A surface that mixes exposed carboxylates with small hydrophobic patches poses an awkward chemical problem. Its charged groups are already well solvated, so a binder must replace the water it displaces while also fitting closely over the nonpolar side chains. The site considered here, on a DUF2314 domain-containing protein from Candidatus Magasanikbacteria, was such a surface, built from strands and their adjoining loops, and the binder was an antibody Fv. All structures and changes in binding were computed, and none was checked by experiment.

Target sequence: MSIPSFQNDHFELNDGEAIHQESPTTFYMPPIEARKNLKAGDLVKLIFRMKEKSSDEISVERMWVIVDRKEGEEYVGKLDNDPVGDVYLKAGDEVRFEPRHVIQIDKK

Starting design: VH: EVQLVQSGAEVKKPGESLKISCKGSGYDFEDYFISWVRQMPGKGLEWMGFIYPFSSKTNYAPSFQGQVTISADKSISTAYLQWSSLKASDTAMYYCARLNLNPGDKGLDSWGQGTLVTVSS VL: DIQMTQSPSSLSASVGDRVTITCRASQSISSYLAWYQQKPGKAPKLLIYAASSLQSGVPSRFSGSGSGTDFTLTISSLQPEDFATYYCQQLNSRPYTFGQGTKVEIK

Predicted structure:
């Protein structure tokens, strides 16, 4: 499985680094070293852009993912909660992402 | 300090409309869900539903679907609960609470003081 | 919908007693369970999250345990300020249902 895209999946992830570069004083990002050193069980927030089932609308939600493992420069994790919008993605679905997608880390 | 401040007590008659408010401060309002919780006199807590201010999407418990409207205006960090036509059975205390959905600490971690709504003829 | 059943509905105990309240889910909720305390005339207050983690500022005499369907809130040595009603809530899946509550009275 690759990084999600609308062409291959029903959703994609926003690039948090790109958003930060455009709005550096209003959009916070965790330090790059923290985002590159995630471990299994770590909790991260990603921005999901999701096609709705019954319309051409795009639902955008910031949701938590539990990291399962790192594969090269990418991570694989599981979506923790069902999206609120009427979309195909569900809790427990596998999500592949990169450090650039991570907008928050819960360090407990 | 995280605070949720609710609008004051209301005394209404059946059939009237009502919109009560919950203003959040001390945190990034759109990053957390706001839940509404009903407590009828002498009864337990009932989860009514929530709004995700970031997306404006809502979810309702089945018994409240179509009975109330939950909304938010994130530009003023405020969530709302409203009725188009109140019934005597709507008499209750209504709480707003911040819903944290971080997998490691899920819960209603900050509560408003409550808004007492009394509906009688 | 996931039903949450608390036991007992009420109890009376003396200061210093060990108090145990249970909460049972109709299906597994993993460890996505919170406990709340509500004193008369006040808003509820979060005590325990993730079944067993103590919220900041909550006295260490409160503890939570369990996973799956069976959960327990324990007060190791009941104090006068602990008379209140206690609620569990599941946060596994919507709707995020509460238990019916357990009233604790101090004698």
């Amino acid at each position: 499985m690759s990084i999600p895209s609308f062409q291959n999946d029903h959703f994609e992830l926003n690039d948090g680094e790109a958003i930060h570069q455009e709005s550096p004083t209003t959009f916070y990002m965790p330090p790059i070293e923290a985002r590159k050193n995630l471990k299994a069980g770590d909790l991260v927030k990603l921005i999901f852009r999701m096609k709705e089932k019954s319309s051409d609308e795009i639902s955008v939600e910031r949701m938590w993912v539990i990291v399962d493992r790192k594969e090269g420069e990418e991570y694989v994790g599981k979506l923790d909660n069902d999206p609120v919008g009427d979309v195909y993605l569900k809790a427990g679905d596998e999500v592949r992402f990169e450090p650039r997608h991570v907008i928050q880390i819960d360090k407990k | 300090e995280v605070q949720l401040v609710q609008s004051g007590a209301e005394v209404k008659k059946p059939g009237e409309s009502l919109k009560i408010s919950c203003k959040g401060s001390g945190y990034d309002f759109e990053d957390y869900f706001i839940s509404w919780v009903r407590q009828m006199p002498g009864k337990g807590l009932e989860w009514m539903g929530f709004i995700y201010p970031f997306s404006s999407k809502t979810n309702y418990a089945p018994s409240f679907q179509g009975q109330v409207t939950i909304s938010a205006d994130k530009s003023i960090s405020t969530a709302y609960l409203q009725w188009s036509s109140l019934k005597a059975s709507d008499t209750a205390m209504y709480y707003c609470a911040r819903l944290n959905l971080n997998p490691g600490d899920k819960g209603l971690d900050s509560w408003g003081q409550g808004t007492l709504v009394t509906v009688s003829s | 919908d996931i039903q949450m059943t608390q036991s007992p509905s009420s109890l009376s105990a003396s200061v210093g007693d060990r108090v145990t309240i249970t909460c049972r889910a109709s299906q597994s909720i993993s460890s996505y369970l919170a406990w709340y305390q509500q004193k008369p005339g006040k808003a509820p207050k979060l005590l325990i999250y993730a079944a067993s983690s103590l919220q900041s500022g909550v006295p260490s005499r409160f503890s939570g345990s369990g996973s799956g369907t069976d959960f327990t809130l324990t007060i190791s040595s009941l104090q006068p300020e602990d008379f209140a009603t206690y609620y569990c809530q599941q946060l596994n899946s919507r709707p995020y249902t509460f238990g019916q509550g357990t009233k604790v009275e101090i004698k």

Numbering runs sequentially along each chain and follows no antibody scheme. Binder residues carry the prefix H: or L: for the heavy or light chain, and unprefixed residues belong to the target.

In the starting model, CDR-H1 and CDR-H2 covered the strand from Val60 to Arg62, with H:Phe33 and H:Phe50 against Val84. CDR-H3 lay over Leu43 and Trp64, between Asp80 and Asp106. Each step was made on the running best and compared with it.

## Step 1: H:Asn102

H:Asn102 to Arg was predicted to be strongly deleterious. The asparagine, in CDR-H3, had rested against Trp64 and hydrogen bonded to Asp106. Arginine might seem a natural partner for that carboxylate, but the variant could not be placed reliably on the target. A compact amide probably fitted more easily into the otherwise unchanged loop.

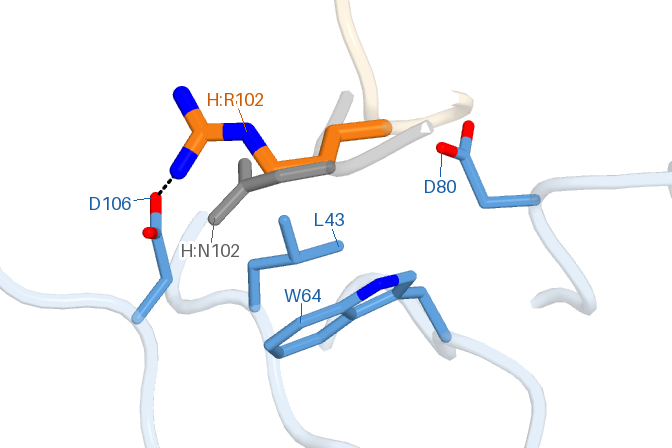
H:Asn102 to Arg near Leu43, Trp64, Asp80 and Asp106, with the old side chain in gray, the new one in orange and target residues in blue. Here and below, any dashes link polar atoms that lie close in one sampled model; the text goes by what most predictions agree on, which may be fewer bonds.

## Step 2: H:Tyr52

With H:Tyr52 to Trp, computed binding went down sharply. This CDR-H2 tyrosine had lain against Glu61 and hydrogen bonded to the backbone of Arg62. No dependable pose emerged for the variant, so the cause was uncertain, although the bulkier indole may have been hard to accommodate beside the strand.

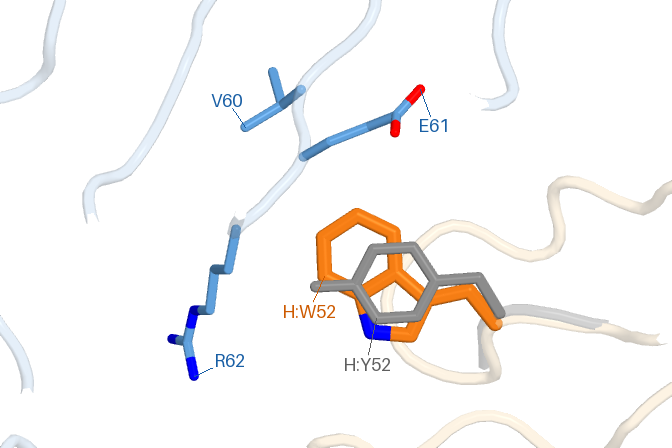
H:Tyr52 to Trp near Val60, Glu61 and Arg62, with the variant overlaid on the earlier pose.

## Step 3: H:Lys106

H:Lys106 to Asn ranked far worse. From CDR-H3, the lysine had formed a salt bridge with Asp80 and a hydrogen bond to Asn81. Asparagine is shorter and uncharged, and the model no longer settled on a convincing complex, which suggested that the lysine helped to hold the antibody against this acidic loop.

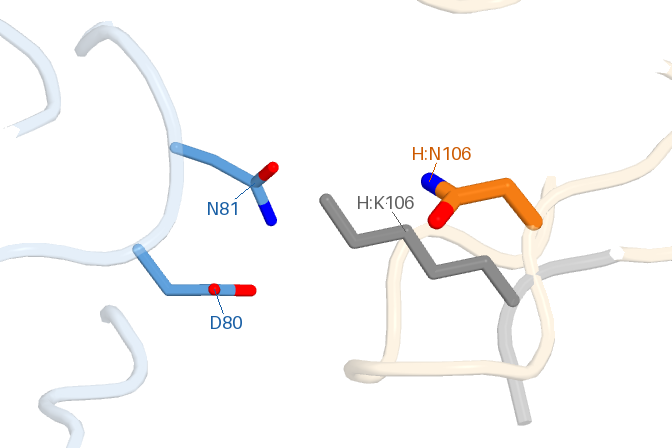
H:Lys106 to Asn beside Asp80 and Asn81.

## Step 4: H:Thr58, H:Leu101 and H:Lys106

Together, H:Thr58 to Ile, H:Leu101 to Arg and H:Lys106 to Leu were predicted to be harmful. H:Leu101 had contacted Asn81, whereas the arginine formed a salt bridge with Glu61, bonded to the Arg62 backbone and touched Val84. H:Leu106 gave up the links to Asp80 and Asn81, and H:Ile58 lost the threonine's faint contact with Val84.

The pose shifted. H:Asp31 gained a salt bridge with Lys45, but H:Pro103 left Trp64 and Ile66, and L:Tyr32 lost its hydrogen bond to Asp80. The losses apparently outweighed the new pairings, though no single substitution could be blamed.

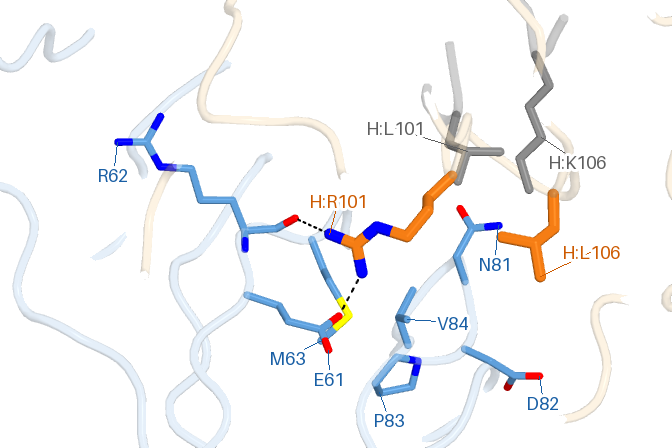
H:Leu101 to Arg and H:Lys106 to Leu, with Glu61 to Met63 and Asn81 to Val84.

## Step 5: H:Lys57

Predicted affinity decreased greatly on changing H:Lys57 to Pro. The lysine had served two purposes in CDR-H2, pairing with Glu52 and lying against Val84. Proline has neither the charge nor the reach, and it also constrains the backbone. Any of these could have explained why the variant had no trustworthy pose.

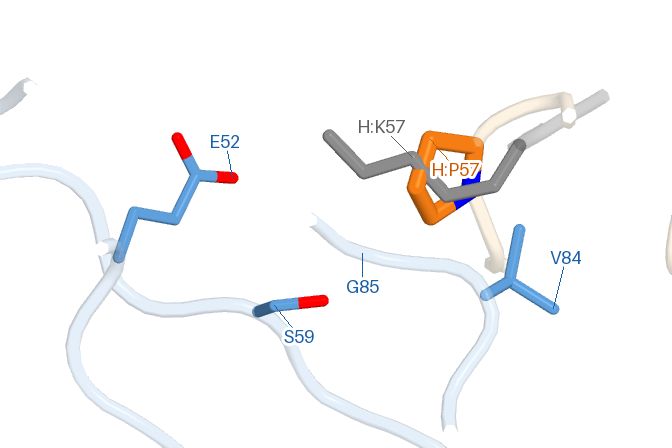
H:Lys57 to Pro among Glu52, Ser59, Val84 and Gly85.

## Step 6: H:Asn102, H:Pro103 and H:Lys106

The combination of H:Asn102 to Arg, H:Pro103 to Arg and H:Lys106 to Arg ranked worse. This time H:Arg102 found a place against Leu43 and Trp64, bridging to Asp80 and Asp106 but approaching the positive Lys108. H:Arg103 contacted Asp80 and Ala91, abandoning the proline's seat on Leu43, Trp64 and Ile66, while H:Arg106 paired with Asp82 instead of Asp80.

H:Asp31 again reached Lys45, but the hydrogen bonds from H:Leu101 to Asn81 and from L:Tyr32 to Asp80 disappeared. Additional salt bridges seemingly could not compensate for disturbing the loop's fit.

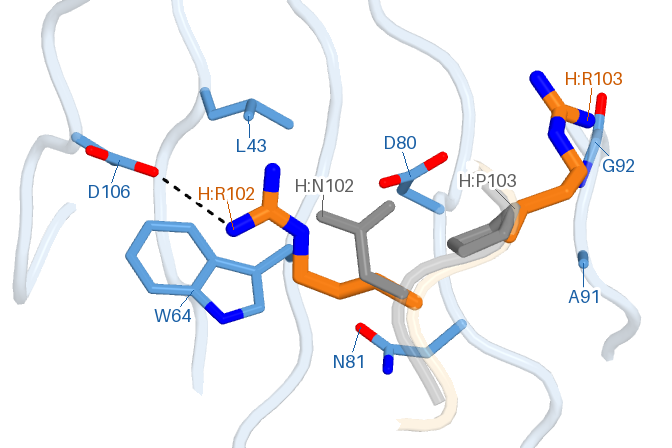
H:Pro103 to Arg and H:Asn102 to Arg near Leu43, Trp64, Asp80, Asn81 and Asp106, with the old binder overlaid on the new pose.

## Step 7: H:Phe54, H:Lys57 and H:Leu101

H:Phe54 to Asp, H:Lys57 to Ser and H:Leu101 to His were jointly predicted to be very harmful. The phenylalanine had covered Val60, Glu61 and Arg62, the lysine had paired with Glu52, and the leucine had contacted Asn81. Removing both an aromatic cover and a salt bridge was a plausible cause, but without a reliable complex the effects could not be separated.

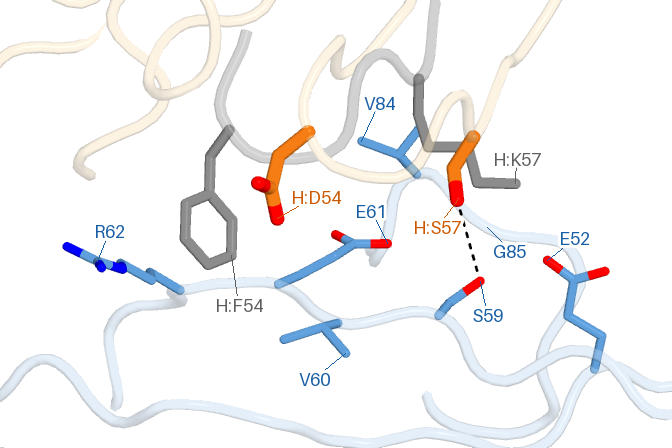
H:Lys57 to Ser and H:Phe54 to Asp, with Glu52, Ser59 to Arg62, Val84 and Gly85.

## Step 8: H:Phe50

Computed binding fell steeply with H:Phe50 to Trp. The phenylalanine, at the base of CDR-H2, had met Val84 alongside H:Phe33. Tryptophan preserved the aromatic character, yet the variant's position on the target was left uncertain, perhaps because there was little room for a larger ring. The starting design remained the running best.

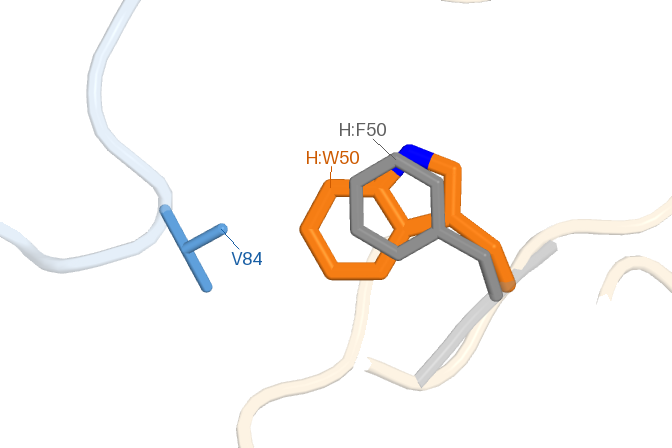
H:Phe50 to Trp next to Val84.

## Step 9: H:Asp105

H:Asp105 to Ile was predicted to be beneficial. This CDR-H3 aspartate had sat near the target's Asp106, bringing two negative charges together. The isoleucine made no persistent contact, so the gain probably came from relieving that repulsion. H:Lys57 also gained contact with Gly85, while H:Asn102 lost its packing against Asp106 but kept the hydrogen bond. The variant became the running best.

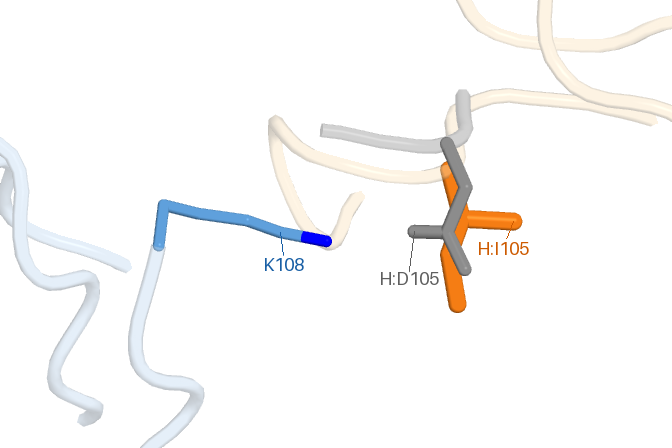
H:Asp105 to Ile, shown with Lys108.

## Step 10: H:Leu101

On its own, H:Leu101 to Arg ranked far worse. The arginine kept the leucine's contact with Asn81 and bonded to the Asp82 backbone, but found no salt bridge. The pose moved, bringing H:Asp31 to Lys45 and L:Arg94 to Val84. H:Asn102 exchanged its hydrogen bond to Asp106 for one to Trp64, H:Pro103 left Ile66, and H:Lys57 left Gly85. In this setting, an unpaired charge and a displaced interface may both have been costly.

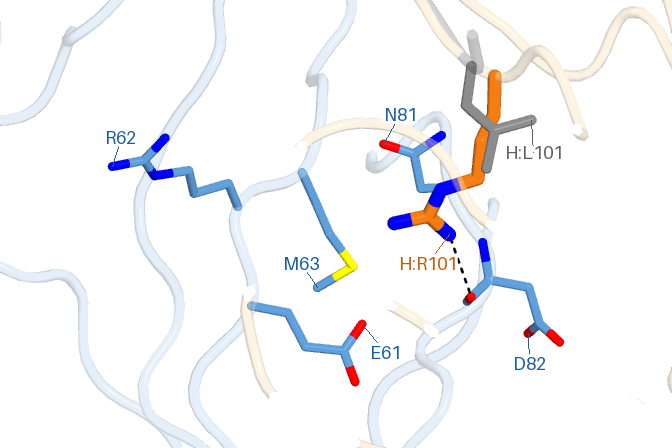
H:Leu101 to Arg with Glu61, Arg62, Met63, Asn81 and Asp82.

## Step 11: H:Asp31, H:Thr58 and H:Gly104

A large decrease in predicted affinity followed H:Asp31 to Glu, H:Thr58 to Leu and H:Gly104 to Asp. In CDR-H1, the glutamate kept the salt bridge with Arg62 and added one with Lys45. H:Leu58, like the threonine, only grazed Val84. Where glycine had brushed Leu43 and Lys108, H:Asp104 lay against the former and paired with the latter, but it also put a negative charge back beside Asp106. That repulsion was a possible culprit, although the contacts hardly explained so large a loss.

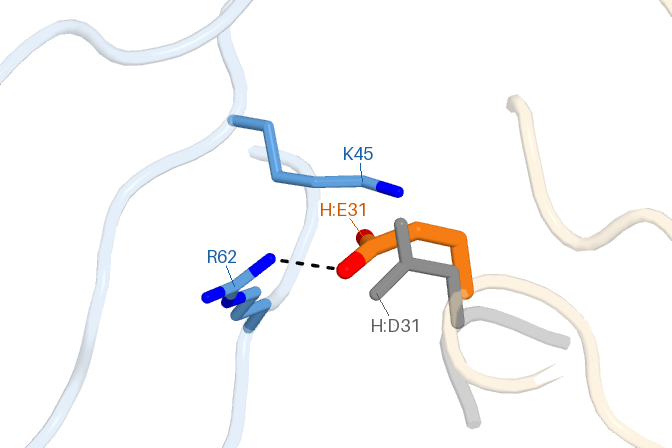
H:Asp31 to Glu near Lys45 and Arg62.

## Step 12: H:Gly104

H:Gly104 to Arg was predicted to be neutral. Unlike glycine, the arginine engaged the target extensively, forming a salt bridge with Asp106, bonding to the backbones of Gly41, Asp106 and Lys107, and resting against Leu43 and Lys108. However, H:Leu101 and H:Lys106 both lost contacts with Asn81. Gains on one side of CDR-H3 appeared to cancel losses on the other, and the substitution was not kept at this step.

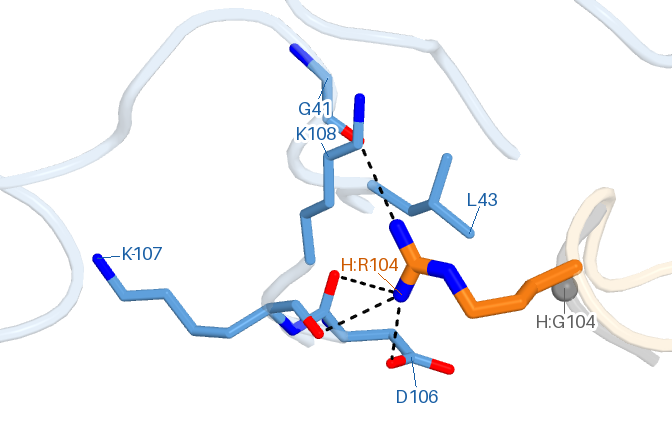
H:Gly104 to Arg among Gly41, Leu43, Asp106, Lys107 and Lys108.

## Step 13: H:Phe50, H:Leu101 and H:Gly104

The variant with H:Phe50 to Tyr, H:Leu101 to Pro and H:Gly104 to Asp ranked far worse. It added a hydroxyl to the ring facing Val84, constrained the backbone next to Asn81 and again introduced an acid near Asp106. Each was a conceivable liability, but no credible pose was available to distinguish them.

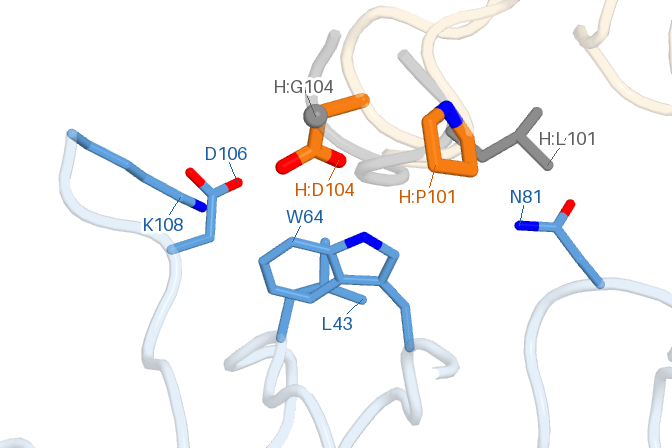
H:Leu101 to Pro and H:Gly104 to Asp, with Leu43, Trp64, Asn81, Asp106 and Lys108.

## Step 14: H:Tyr52

Computed binding went up with H:Tyr52 to Asp. The aspartate lost the ring's contact with Glu61 and the hydrogen bond to Arg62, and it brought its own negative charge near Glu61, so the local chemistry did not explain the result. Elsewhere, the H:Asp31 backbone bonded to Lys45 and H:Lys57 bonded to Ser59. A smaller residue may have let these neighbours settle in a way that tryptophan could not. This variant, still carrying H:Ile105, became the running best.

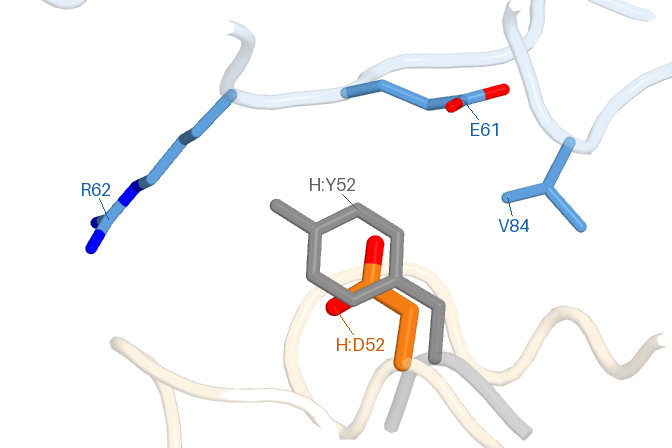
H:Tyr52 to Asp near Glu61, Arg62 and Val84.

## Step 15: H:Asp52, H:Leu101 and H:Gly104

Predicted affinity increased when H:Asp52 to Tyr, H:Leu101 to Arg and H:Gly104 to Arg were combined. The restored tyrosine removed the repulsion with Glu61 and recovered its original contacts. Replacing a leucine that by now scarcely met the target, H:Arg101 formed a salt bridge with Glu61, lay against Met63 and hydrogen bonded to Asn81 and the Asp82 backbone. H:Arg104 again paired with Asp106, covered Leu43 and bonded to the nearby backbone.

In CDR-H1, H:Asp28 gained a salt bridge with Arg62 and H:Asp31 one with Lys45. The hydrogen bonds acquired in step 14 were lost, as was the contact of H:Pro103 with Ile66.

The variant became the running best. It differed from the step 9 design only by the two arginines, which singly had been predicted to be strongly deleterious and neutral in that background. They therefore appeared to cooperate, perhaps because H:Arg104 held the loop where H:Arg101 could reach Glu61.

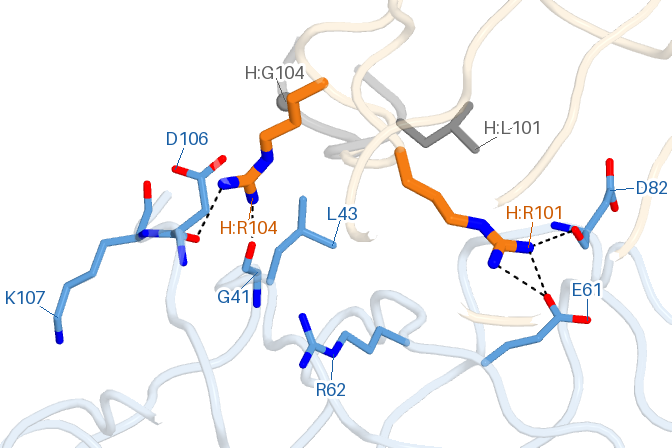
H:Leu101 to Arg and H:Gly104 to Arg, with Gly41, Leu43, Glu61, Arg62, Asp82, Asp106 and Lys107.

## Step 16: L:Arg94

L:Arg94 to Ala was predicted to be harmless but offered no advantage. The CDR-L3 arginine had bonded to the backbones of Asp82 and Pro83, whereas alanine made no lasting contact and H:Tyr52 gained one with Val84. Those hydrogen bonds were probably worth little or were readily offset. The running best retained the arginine.

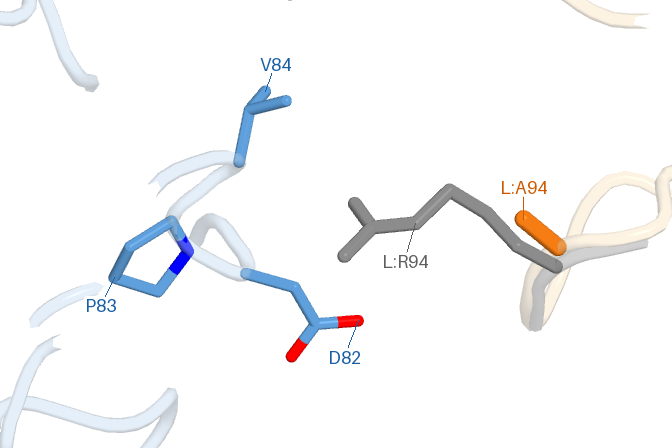
L:Arg94 to Ala beside Asp82, Pro83 and Val84.

## Step 17: H:Glu30

H:Glu30 to Gln left computed binding essentially unchanged. The CDR-H1 glutamate had only skirted Arg62, and the glutamine made no stable contact. With H:Asp28 and H:Asp31 already pairing with Arg62, this further charge was presumably redundant. The substitution was not carried forward.

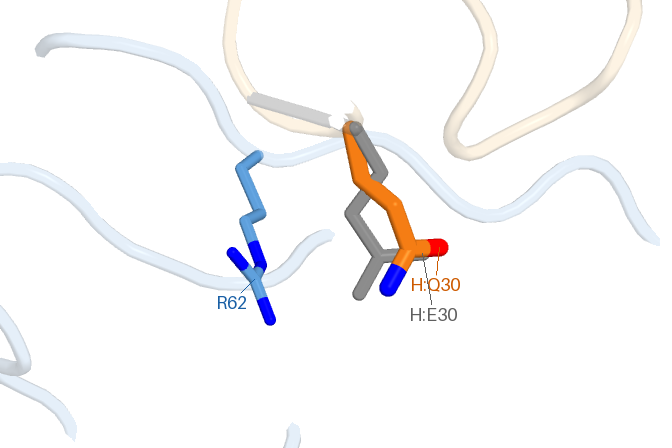
H:Glu30 to Gln near Arg62.

## The resulting design

The best design overall was that of step 15, which differed from the start by H:Leu101 to Arg, H:Gly104 to Arg and H:Asp105 to Ile. It ranked far better than the starting design, and its interface was predicted with confidence.

Final design: VH: EVQLVQSGAEVKKPGESLKISCKGSGYDFEDYFISWVRQMPGKGLEWMGFIYPFSSKTNYAPSFQGQVTISADKSISTAYLQWSSLKASDTAMYYCARLNRNPRIKGLDSWGQGTLVTVSS VL: DIQMTQSPSSLSASVGDRVTITCRASQSISSYLAWYQQKPGKAPKLLIYAASSLQSGVPSRFSGSGSGTDFTLTISSLQPEDFATYYCQQLNSRPYTFGQGTKVEIK

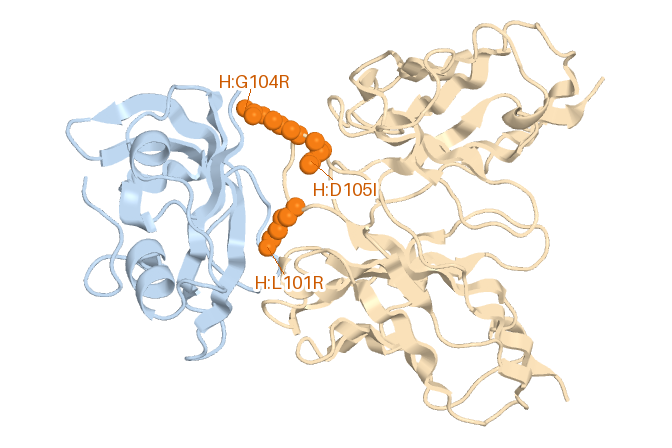
The whole final complex, with the target in pale blue, the binder in pale orange and the side chains that differ from the start as orange spheres.

## What the target required

The predictions favored charges matched to each part of the site. H:Asp28 and H:Asp31 served the basic Arg62 and Lys45, while H:Lys57, H:Arg101 and H:Arg104 paired with Glu52, Glu61 and Asp106. The two arginines were favored as a pair, and acids at H:104 or H:105, next to Asp106, were best avoided.

The nonpolar patches were met by H:Phe33 and H:Phe50 at Val84, H:Phe54 along the strand, and compact H:Asn102 and H:Pro103 over Trp64. Position H:52 accepted tyrosine or, in one background, aspartate. Every variant that replaced H:Lys106 ranked worse, although that lysine was not among the final contacts, whereas H:Glu30 and L:Arg94 tolerated substitution. The predictions disfavored tryptophan at H:50 or H:52, proline at H:57, and extra arginines whose salt bridges came at the expense of the existing fit of CDR-H3.